A binder to this zinc ribbon domain-containing protein from a Candidatus Woesearchaeota archaeon must deal with a surface of helices and loops where charged, polar and aromatic side chains lie together. Covering it buries nonpolar area, but also strips water from polar groups that then need new partners.

Target sequence: MRVEYKQKCVRCKKNFVIVTRNTPYPTCHECQKGQMEKEITDPEMKKFFDIPEKFYTENQFLRNIKISYARYGQLTEKQRSAFEKTVIKMKEAKE

Starting binder, a 90-residue miniprotein: MSRKEKAEEVMEEIHKEMIKRDADGPGFHTYNNAENMIYVIIDVLDDGRDKEKAKRRFAELERYVKENAPEYADLILEKFRALFEKWLNQ

Modelled complex:
């Protein structure tokens, strides 16, 4: 069973972020958006990150992976797998 | 060079090493949260030189990394600690 909480973003202290037990420094989508603005040019990676924006708004893990790719230009296979699994879980968790 | 710019150089060094070690998704998630806390520490130091608050935040960072990515903690914390100690001496 997964337990989720809302906490205020530690950067802006305005927006709420959905967190689990082990997210000690929640940061909202708005505070991270500048780090995600770099255009992704690889067509495969464009498609990989082409998920509903609501998922990025709600999930800091997904944002962190996209930011890592935007900054460094690559992901490990384990990062890719974890991103995909998380997206599937979020699609399935909609009520 | 600003604290942010120097921190980002250190972050690139850590990231390259974690890629080399084929770090998993949870390991990178923990590291990325540590990056976010470094920015918070920079704000604390840039806005008011509250070194004691910065030390508390850094101790929280150390605990978080050790608990959630123990296999990368030496890499991450060695580099961030060296950076933080330089900031405390400024």
């Amino acid at each position: 069973m997964r337990v989720e909480y809302k906490q205020k973003c530690v950067r802006c202290k305005k927006n709420f972020v959905i967190v689990t037990r082990n997210t000690p420094y929640p940061t909202c989508h708005e505070c991270q958006k500048g780090q995600m603005e770099k255009e992704i040019t690889d067509p495969e990676m464009k498609k990989f990150f082409d998920i509903p924006e609501k998922f990025y708004t709600e999930n800091q893990f997904l944002r962190n992976i996209k930011i890592s790719y935007a900054r460094y230009g690559q992901l490990t296979e384990k990062q890719r797998s974890a991103f995909e699994k998380t997206v599937i879980k979020m699609k399935e968790a909609k009520e | 060079m600003s604290r942010k710019e120097k921190a980002e150089e250190v972050m690139e060094e850590i990231h390259k090493e974690m890629i080399k070690r084929d770090a998993d998704g949870p390991g990178f998630h923990t590291y990325n949260n540590a990056e976010n806390m470094i920015y918070v520490i920079i704000d604390v130091l840039d806005d008011g030189r509250d070194k004691e608050k910065a030390k508390r935040r850094f101790a929280e960072l150390e605990r978080y990394v050790k608990e959630n990515a123990p296999e990368y903690a030496d890499l991450i914390l060695e580099k961030f600690r060296a950076l933080f100690e330089k900031w405390l001496n400024q």

All structures and binding effects here come from computation, not measurement. The starting binder has no reliably modelled position on the target.

## Candidate 1: E60L

Leucine replaces Glu60 in the binder's third helix, which has no assignable contacts. Predicted binding is essentially unchanged. Trading this charge for a hydrocarbon leaves the complex undefined, and the starting design stays.

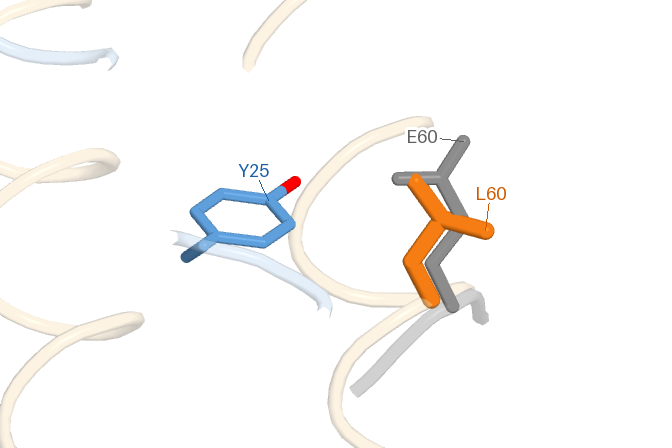
E60L near target Tyr25, with the old side chain gray, the new one orange and target residues blue. Dashes in these pictures mark polar contacts in a single prediction; the text counts only contacts that most of the models share.

## Candidate 2: N32H

Binder Asn32, in the second helix and likewise without known partners, becomes histidine. The mutation is predicted to be harmless but unhelpful. The larger polar ring yields no dependable placement and is dropped.

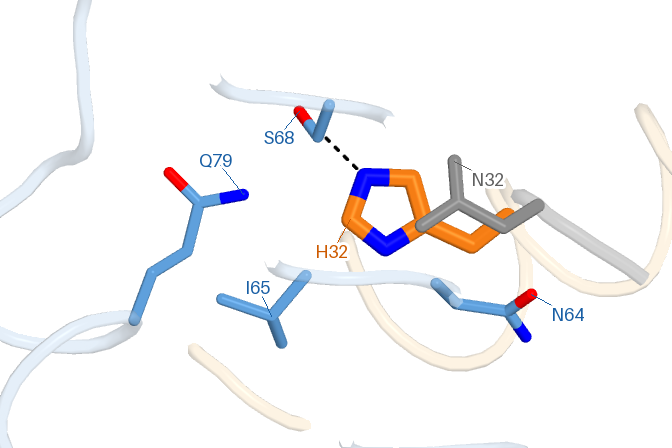
N32H with target Asn64, Ile65, Ser68 and Gln79.

## Candidate 3: A23I+D24P+G25Y

These mutations alter two binder loop residues and the glycine beginning the second helix, none with established contacts. The candidate underperforms in silico and is discarded. Proline and the loss of glycine may constrain the turn, but with placement still uncertain, contacts offer no explanation.

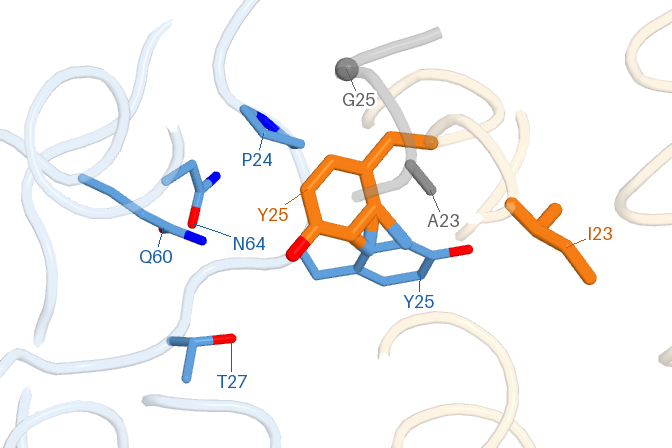
G25Y and A23I near target Pro24, Tyr25, Thr27, Gln60 and Asn64, with the old binder laid onto the new pose.

## Candidate 4: H15W+Y64W

Tryptophan replaces binder His15 in the first helix and Tyr64 in the third, whose partners are unknown. The result is about equal in silico. These larger rings do not settle the binder on the target, so neither is kept.

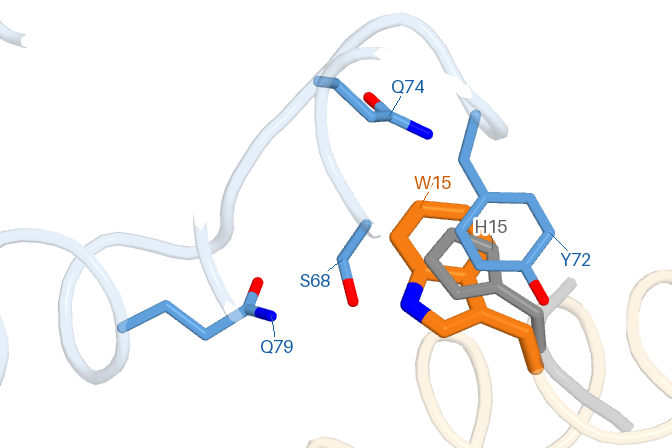
H15W with target Ser68, Tyr72, Gln74 and Gln79.

## Candidate 5: D22R+E35V

Two binder acids without defined contacts change, Asp22 in the loop and Glu35 in the second helix. This is a poorer predicted binder and is set aside. The complex remains unresolved, though added net positive charge may suit a target rich in lysine and arginine badly.

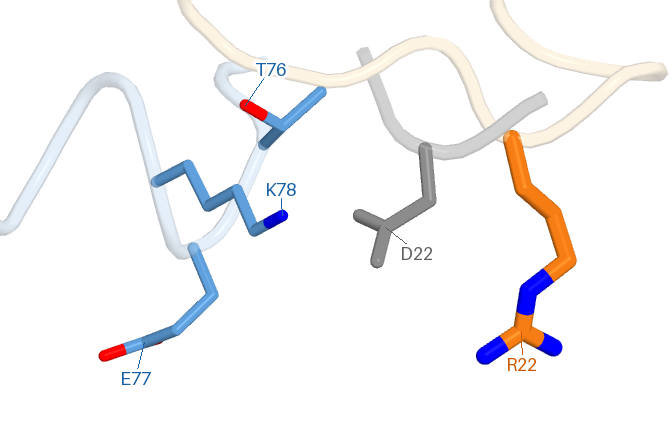
D22R with target Thr76, Glu77 and Lys78.

## Candidate 6: H15Y+M37L

Binder His15 becomes tyrosine and Met37, in the second helix, becomes leucine; neither has known contacts beforehand. The pair gives a far better predicted binder and becomes the best design so far.

A defined interface appears. Tyr15 lies against target Ser68 and Tyr72 and hydrogen-bonds to Gln79 and the Gln74 backbone, while Leu37 meets target Tyr25. A ring tipped with a hydroxyl plausibly suits this partly aromatic, partly polar patch, although the two mutations cannot be credited separately.

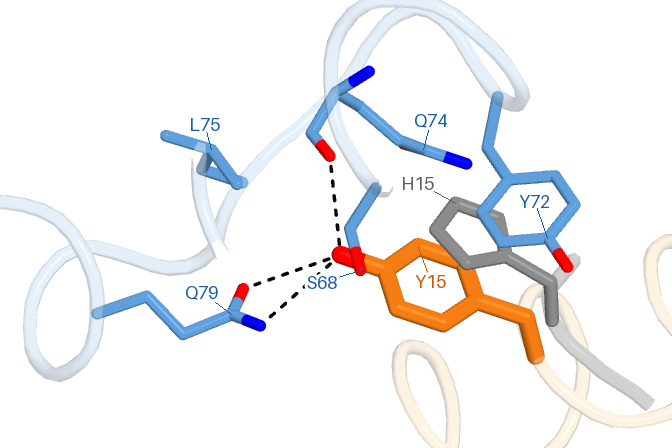
H15Y with target Ser68, Tyr72, Gln74, Leu75 and Gln79.

## Candidate 7: H29Q

In the binder's second helix, His29 rests on target Thr23 and hydrogen-bonds to it and to the Asn22 backbone. Glutamine here outperforms histidine in silico and is carried forward.

Gln29 gives up those bonds and packs against target Asn22 and Phe61. Binder Asn33 moves its hydrogen bond from the target's Tyr25 backbone to that of Asn22, and binder Asp43 gains a salt bridge to target Lys13. The flexible side chain may let the whole helix seat better.

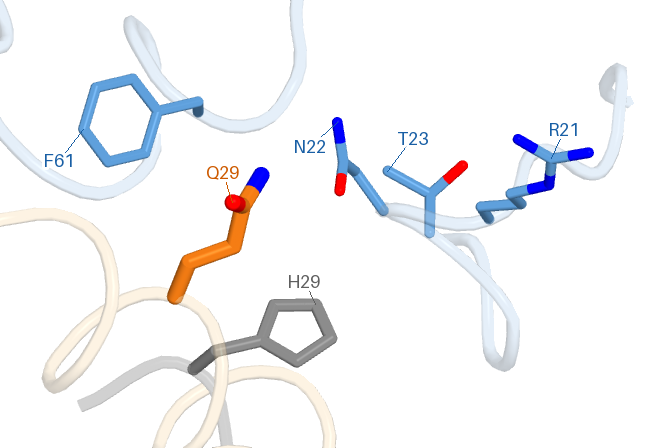
H29Q with target Arg21, Asn22, Thr23 and Phe61.

## Candidate 8: N36E

Binder Asn36, midway along the second helix, touches target Val10 and Tyr25 and hydrogen-bonds to Thr27 and the Tyr25 backbone. Glutamate is predicted to be very harmful, and asparagine stays.

The binder loses its defined placement altogether. Asparagine can both donate and accept hydrogen bonds; the longer, charged glutamate only accepts them and is costly to bury, which probably explains the loss.

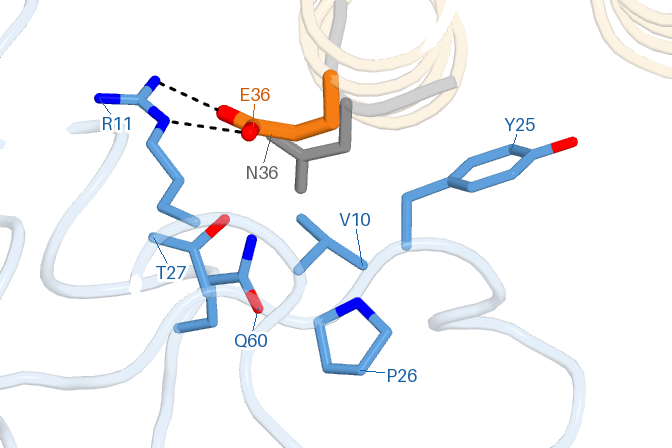
N36E with target Val10, Arg11, Tyr25, Pro26, Thr27 and Gln60.

## Candidate 9: G25I

Binder Gly25 only grazes target Phe61, Lys78 and Ala82. Substituting isoleucine is predicted to be helpful, giving a new best design so far.

Ile25 packs against all three and Gln79, apparently filling a space that glycine leaves empty. The adjacent binder loop exchanges contacts, with the Asp22 backbone now bonding to target Lys78. Tyrosine at this position fared worse in candidate 3, but amid other mutations and in an unplaced binder.

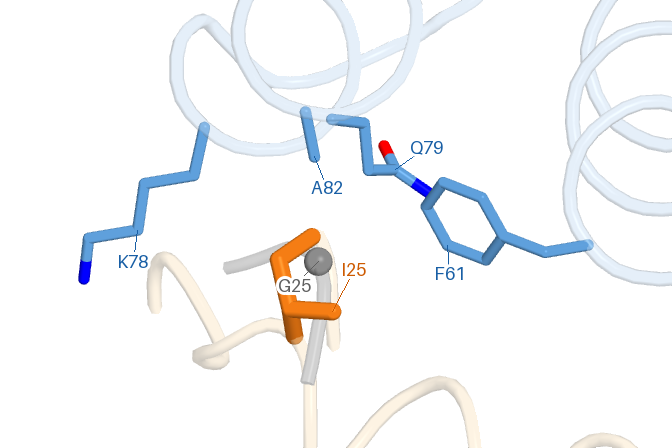
G25I with target Phe61, Lys78, Gln79 and Ala82.

## Candidate 10: E12A+I19V+Y64V

Three binder side chains shrink. In the first helix, Glu12 touches target Tyr72 and Ile19 touches Gln74, Leu75 and Thr76; in the third, Tyr64 covers target Pro24 and Tyr25. The combination is a better predicted binder, and all three are retained.

Ala12 and Val64 keep their predecessors' partners, while Val19 keeps only Thr76. Binder Arg63 replaces Glu60 in hydrogen-bonding to target Tyr25, and binder Asn68 reaches target Asn22. Less bulk may permit a closer fit, but no single mutation is isolated.

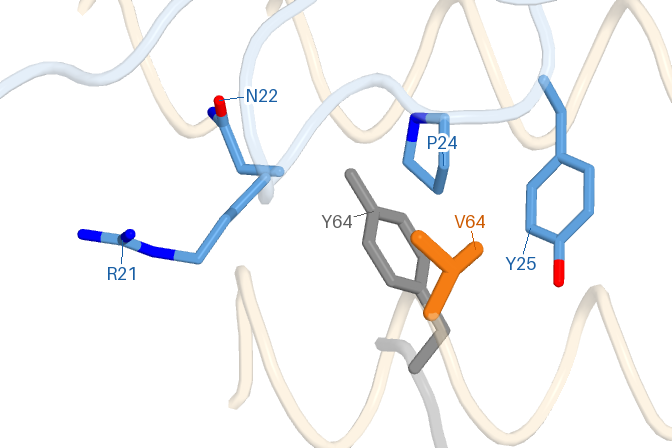
Y64V with target Arg21, Asn22, Pro24 and Tyr25.

## Candidate 11: E35M

Binder Glu35 forms a salt bridge with target Arg71. With methionine in its place, the design underperforms in silico, so glutamate remains.

Met35 scarcely reaches the arginine. Its similar length but absent charge suggests that the ion pair matters, consistent with the decline in candidate 5, which also removed this acid.

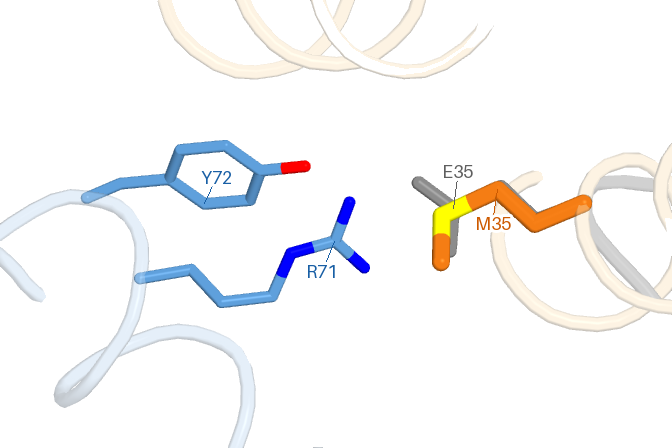
E35M with target Arg71 and Tyr72.

## Candidate 12: Q29M+L37R+N68S

Binder Gln29, Leu37 and the third helix's Asn68 contact target Phe61, Tyr25 and Asn22, respectively. Replacing all three makes a much poorer predicted binder, which is rejected.

Met29 and Arg37 keep the same partners, but Ser68 has no stable contact, and binder Asn33 and Asn36 both lose hydrogen bonds to the target's Tyr25 backbone. A bulky charge at position 37 may disturb these bonds, though any of the mutations could contribute.

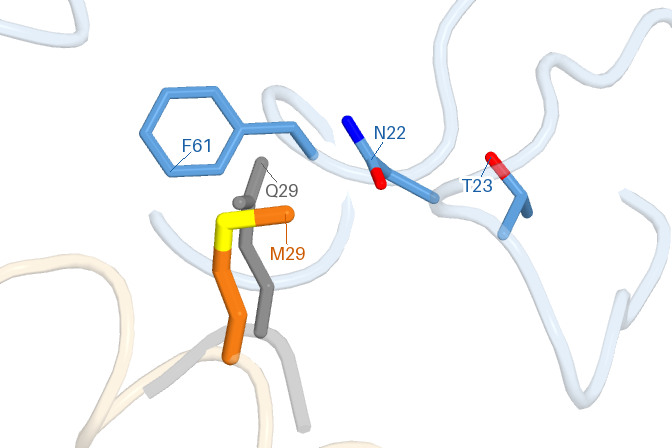
Q29M with target Asn22, Thr23 and Phe61.

## Candidate 13: A23D+Y39S

In the binder loop, Ala23 brushes target Lys78; in the second helix, Tyr39 leans on target Arg11 and hydrogen-bonds to Arg71. The double mutation is predicted to be strongly harmful and is not kept.

Ser39 still touches Arg11 but loses the Arg71 bond, and Asp23 only skims Thr76 and Lys78. Packing also disappears at binder Asp22, Gln29 and Val64. Serine is probably too short to span both arginines, but the aspartate may share responsibility.

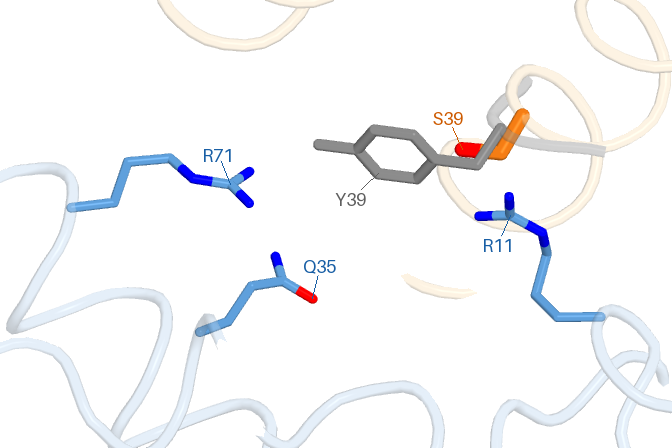
Y39S with target Arg11, Gln35 and Arg71.

## Candidate 14: E60D

Binder Glu60, now resting against target Tyr25, is shortened to aspartate. In silico the two perform about equally, and glutamate stays. Asp60 maintains the contact, suggesting that exact length matters little here.

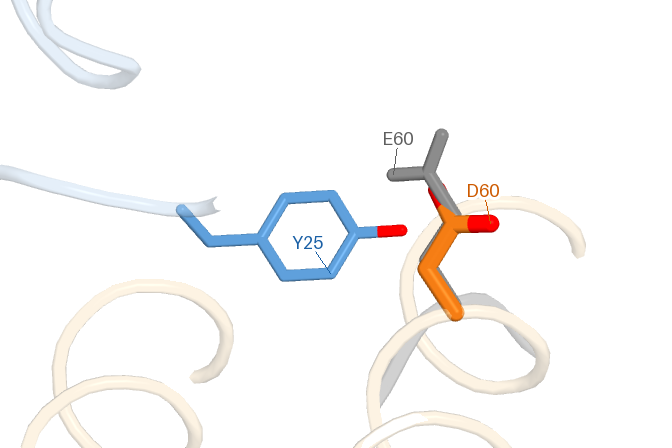
E60D with target Tyr25.

## Candidate 15: Y15E+Q29M+E35P

The mutations replace binder Tyr15, which contacts target Ser68, Tyr72, Gln74 and Gln79; Gln29, which touches target Phe61; and Glu35, the partner of target Arg71. This candidate underperforms severely in silico and is abandoned.

No reliable complex remains. Losing the ring, losing the salt bridge and placing proline within a helix are all plausible causes that cannot be separated.

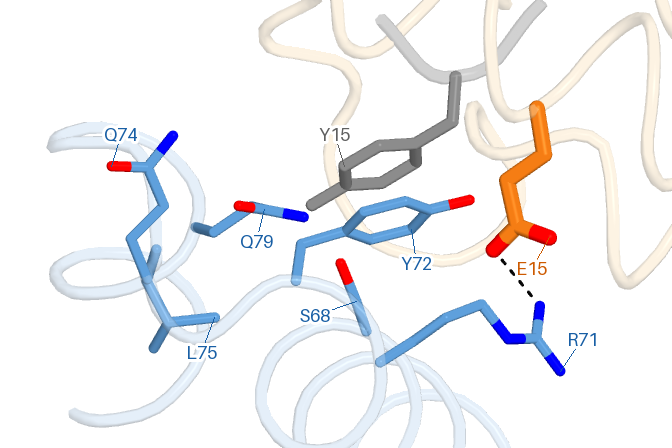
Y15E with target Ser68, Arg71, Tyr72, Gln74, Leu75 and Gln79.

## Candidate 16: D22R+N32H

Binder Asp22 engages target Lys78 through packing, a salt bridge and a backbone hydrogen bond, while binder Asn32 touches target Asn64. The pair is predicted to be roughly neutral and is not adopted.

His32 preserves its contact, but Arg22 has no lasting partner, and binder Tyr39 loses its bond to target Arg71. The contacts do not explain why these losses cost so little.

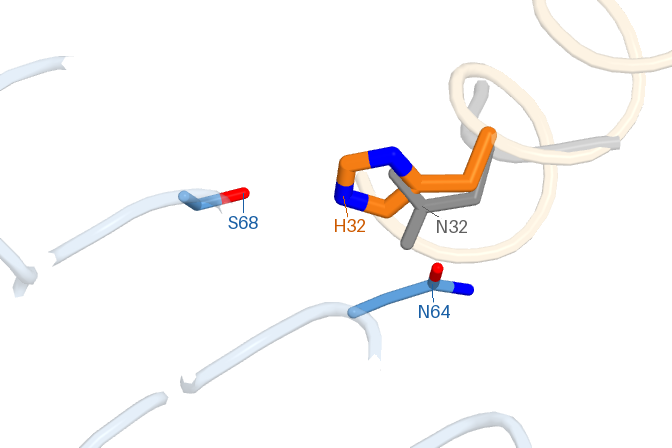
N32H with target Asn64 and Ser68.

## Candidate 17: M11E

Met11, in the binder's first helix, lightly touches target Arg71 and Tyr72. Glutamate makes no appreciable difference to predicted binding, so methionine stays.

Glu11 forms a salt bridge with Arg71, while binder Arg63 loses its hydrogen bond to target Tyr25. These may cancel, or another acid may add little when binder Glu8 and Glu35 already pair with that arginine.

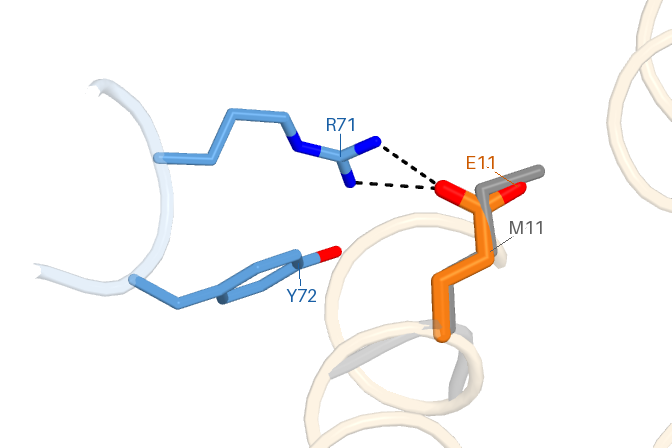
M11E with target Arg71 and Tyr72.

## What the target wants

The best design overall is candidate 10, a far better predicted binder than the start, with a confidently modelled interface. It carries E12A+H15Y+I19V+G25I+H29Q+M37L+Y64V.

Final sequence: MSRKEKAEEVMAEIYKEMVKRDADIPGFQTYNNAENLIYVIIDVLDDGRDKEKAKRRFAELERVVKENAPEYADLILEKFRALFEKWLNQ

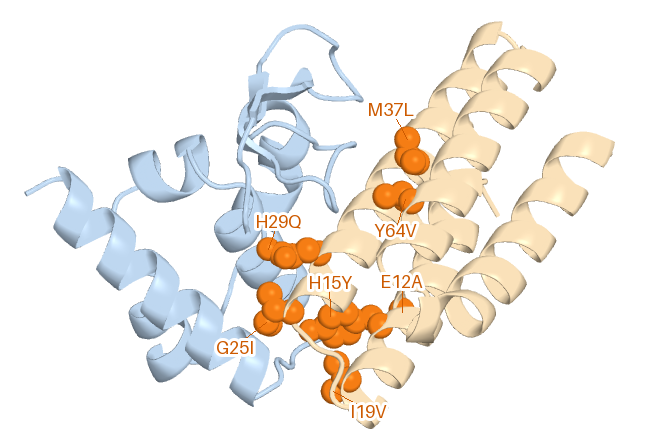
The final complex, with the target pale blue, the binder pale orange and side chains that differ from the start as orange spheres.

The predictions favor nonpolar packing combined with well-placed polar groups. Binder position 15 suits tyrosine, packing on target Tyr72 while hydrogen-bonding nearby, and position 25 suits isoleucine beside target Phe61 and Ala82. Leu37 and Val64 cover target Tyr25, and small residues serve at binder positions 12 and 19, although support for these and for Tyr15 comes from combined mutations.

Among polar binder residues, the predictions favor glutamine at 29, a neutral amide at 36 for target Thr27 and the Tyr25 backbone, and an acid at 35 for target Arg71. Tyr39, spanning target Arg11 and Arg71, also appears worth keeping. Binder positions 11, 22, 32 and 60 look more tolerant.

The clearest changes to avoid are glutamate at 36 and removal of the charge at 35. Arginine at 37, serine at 39, glutamate at 15 and proline at 35 are suspect, each having appeared only in combinations with much poorer predicted binding.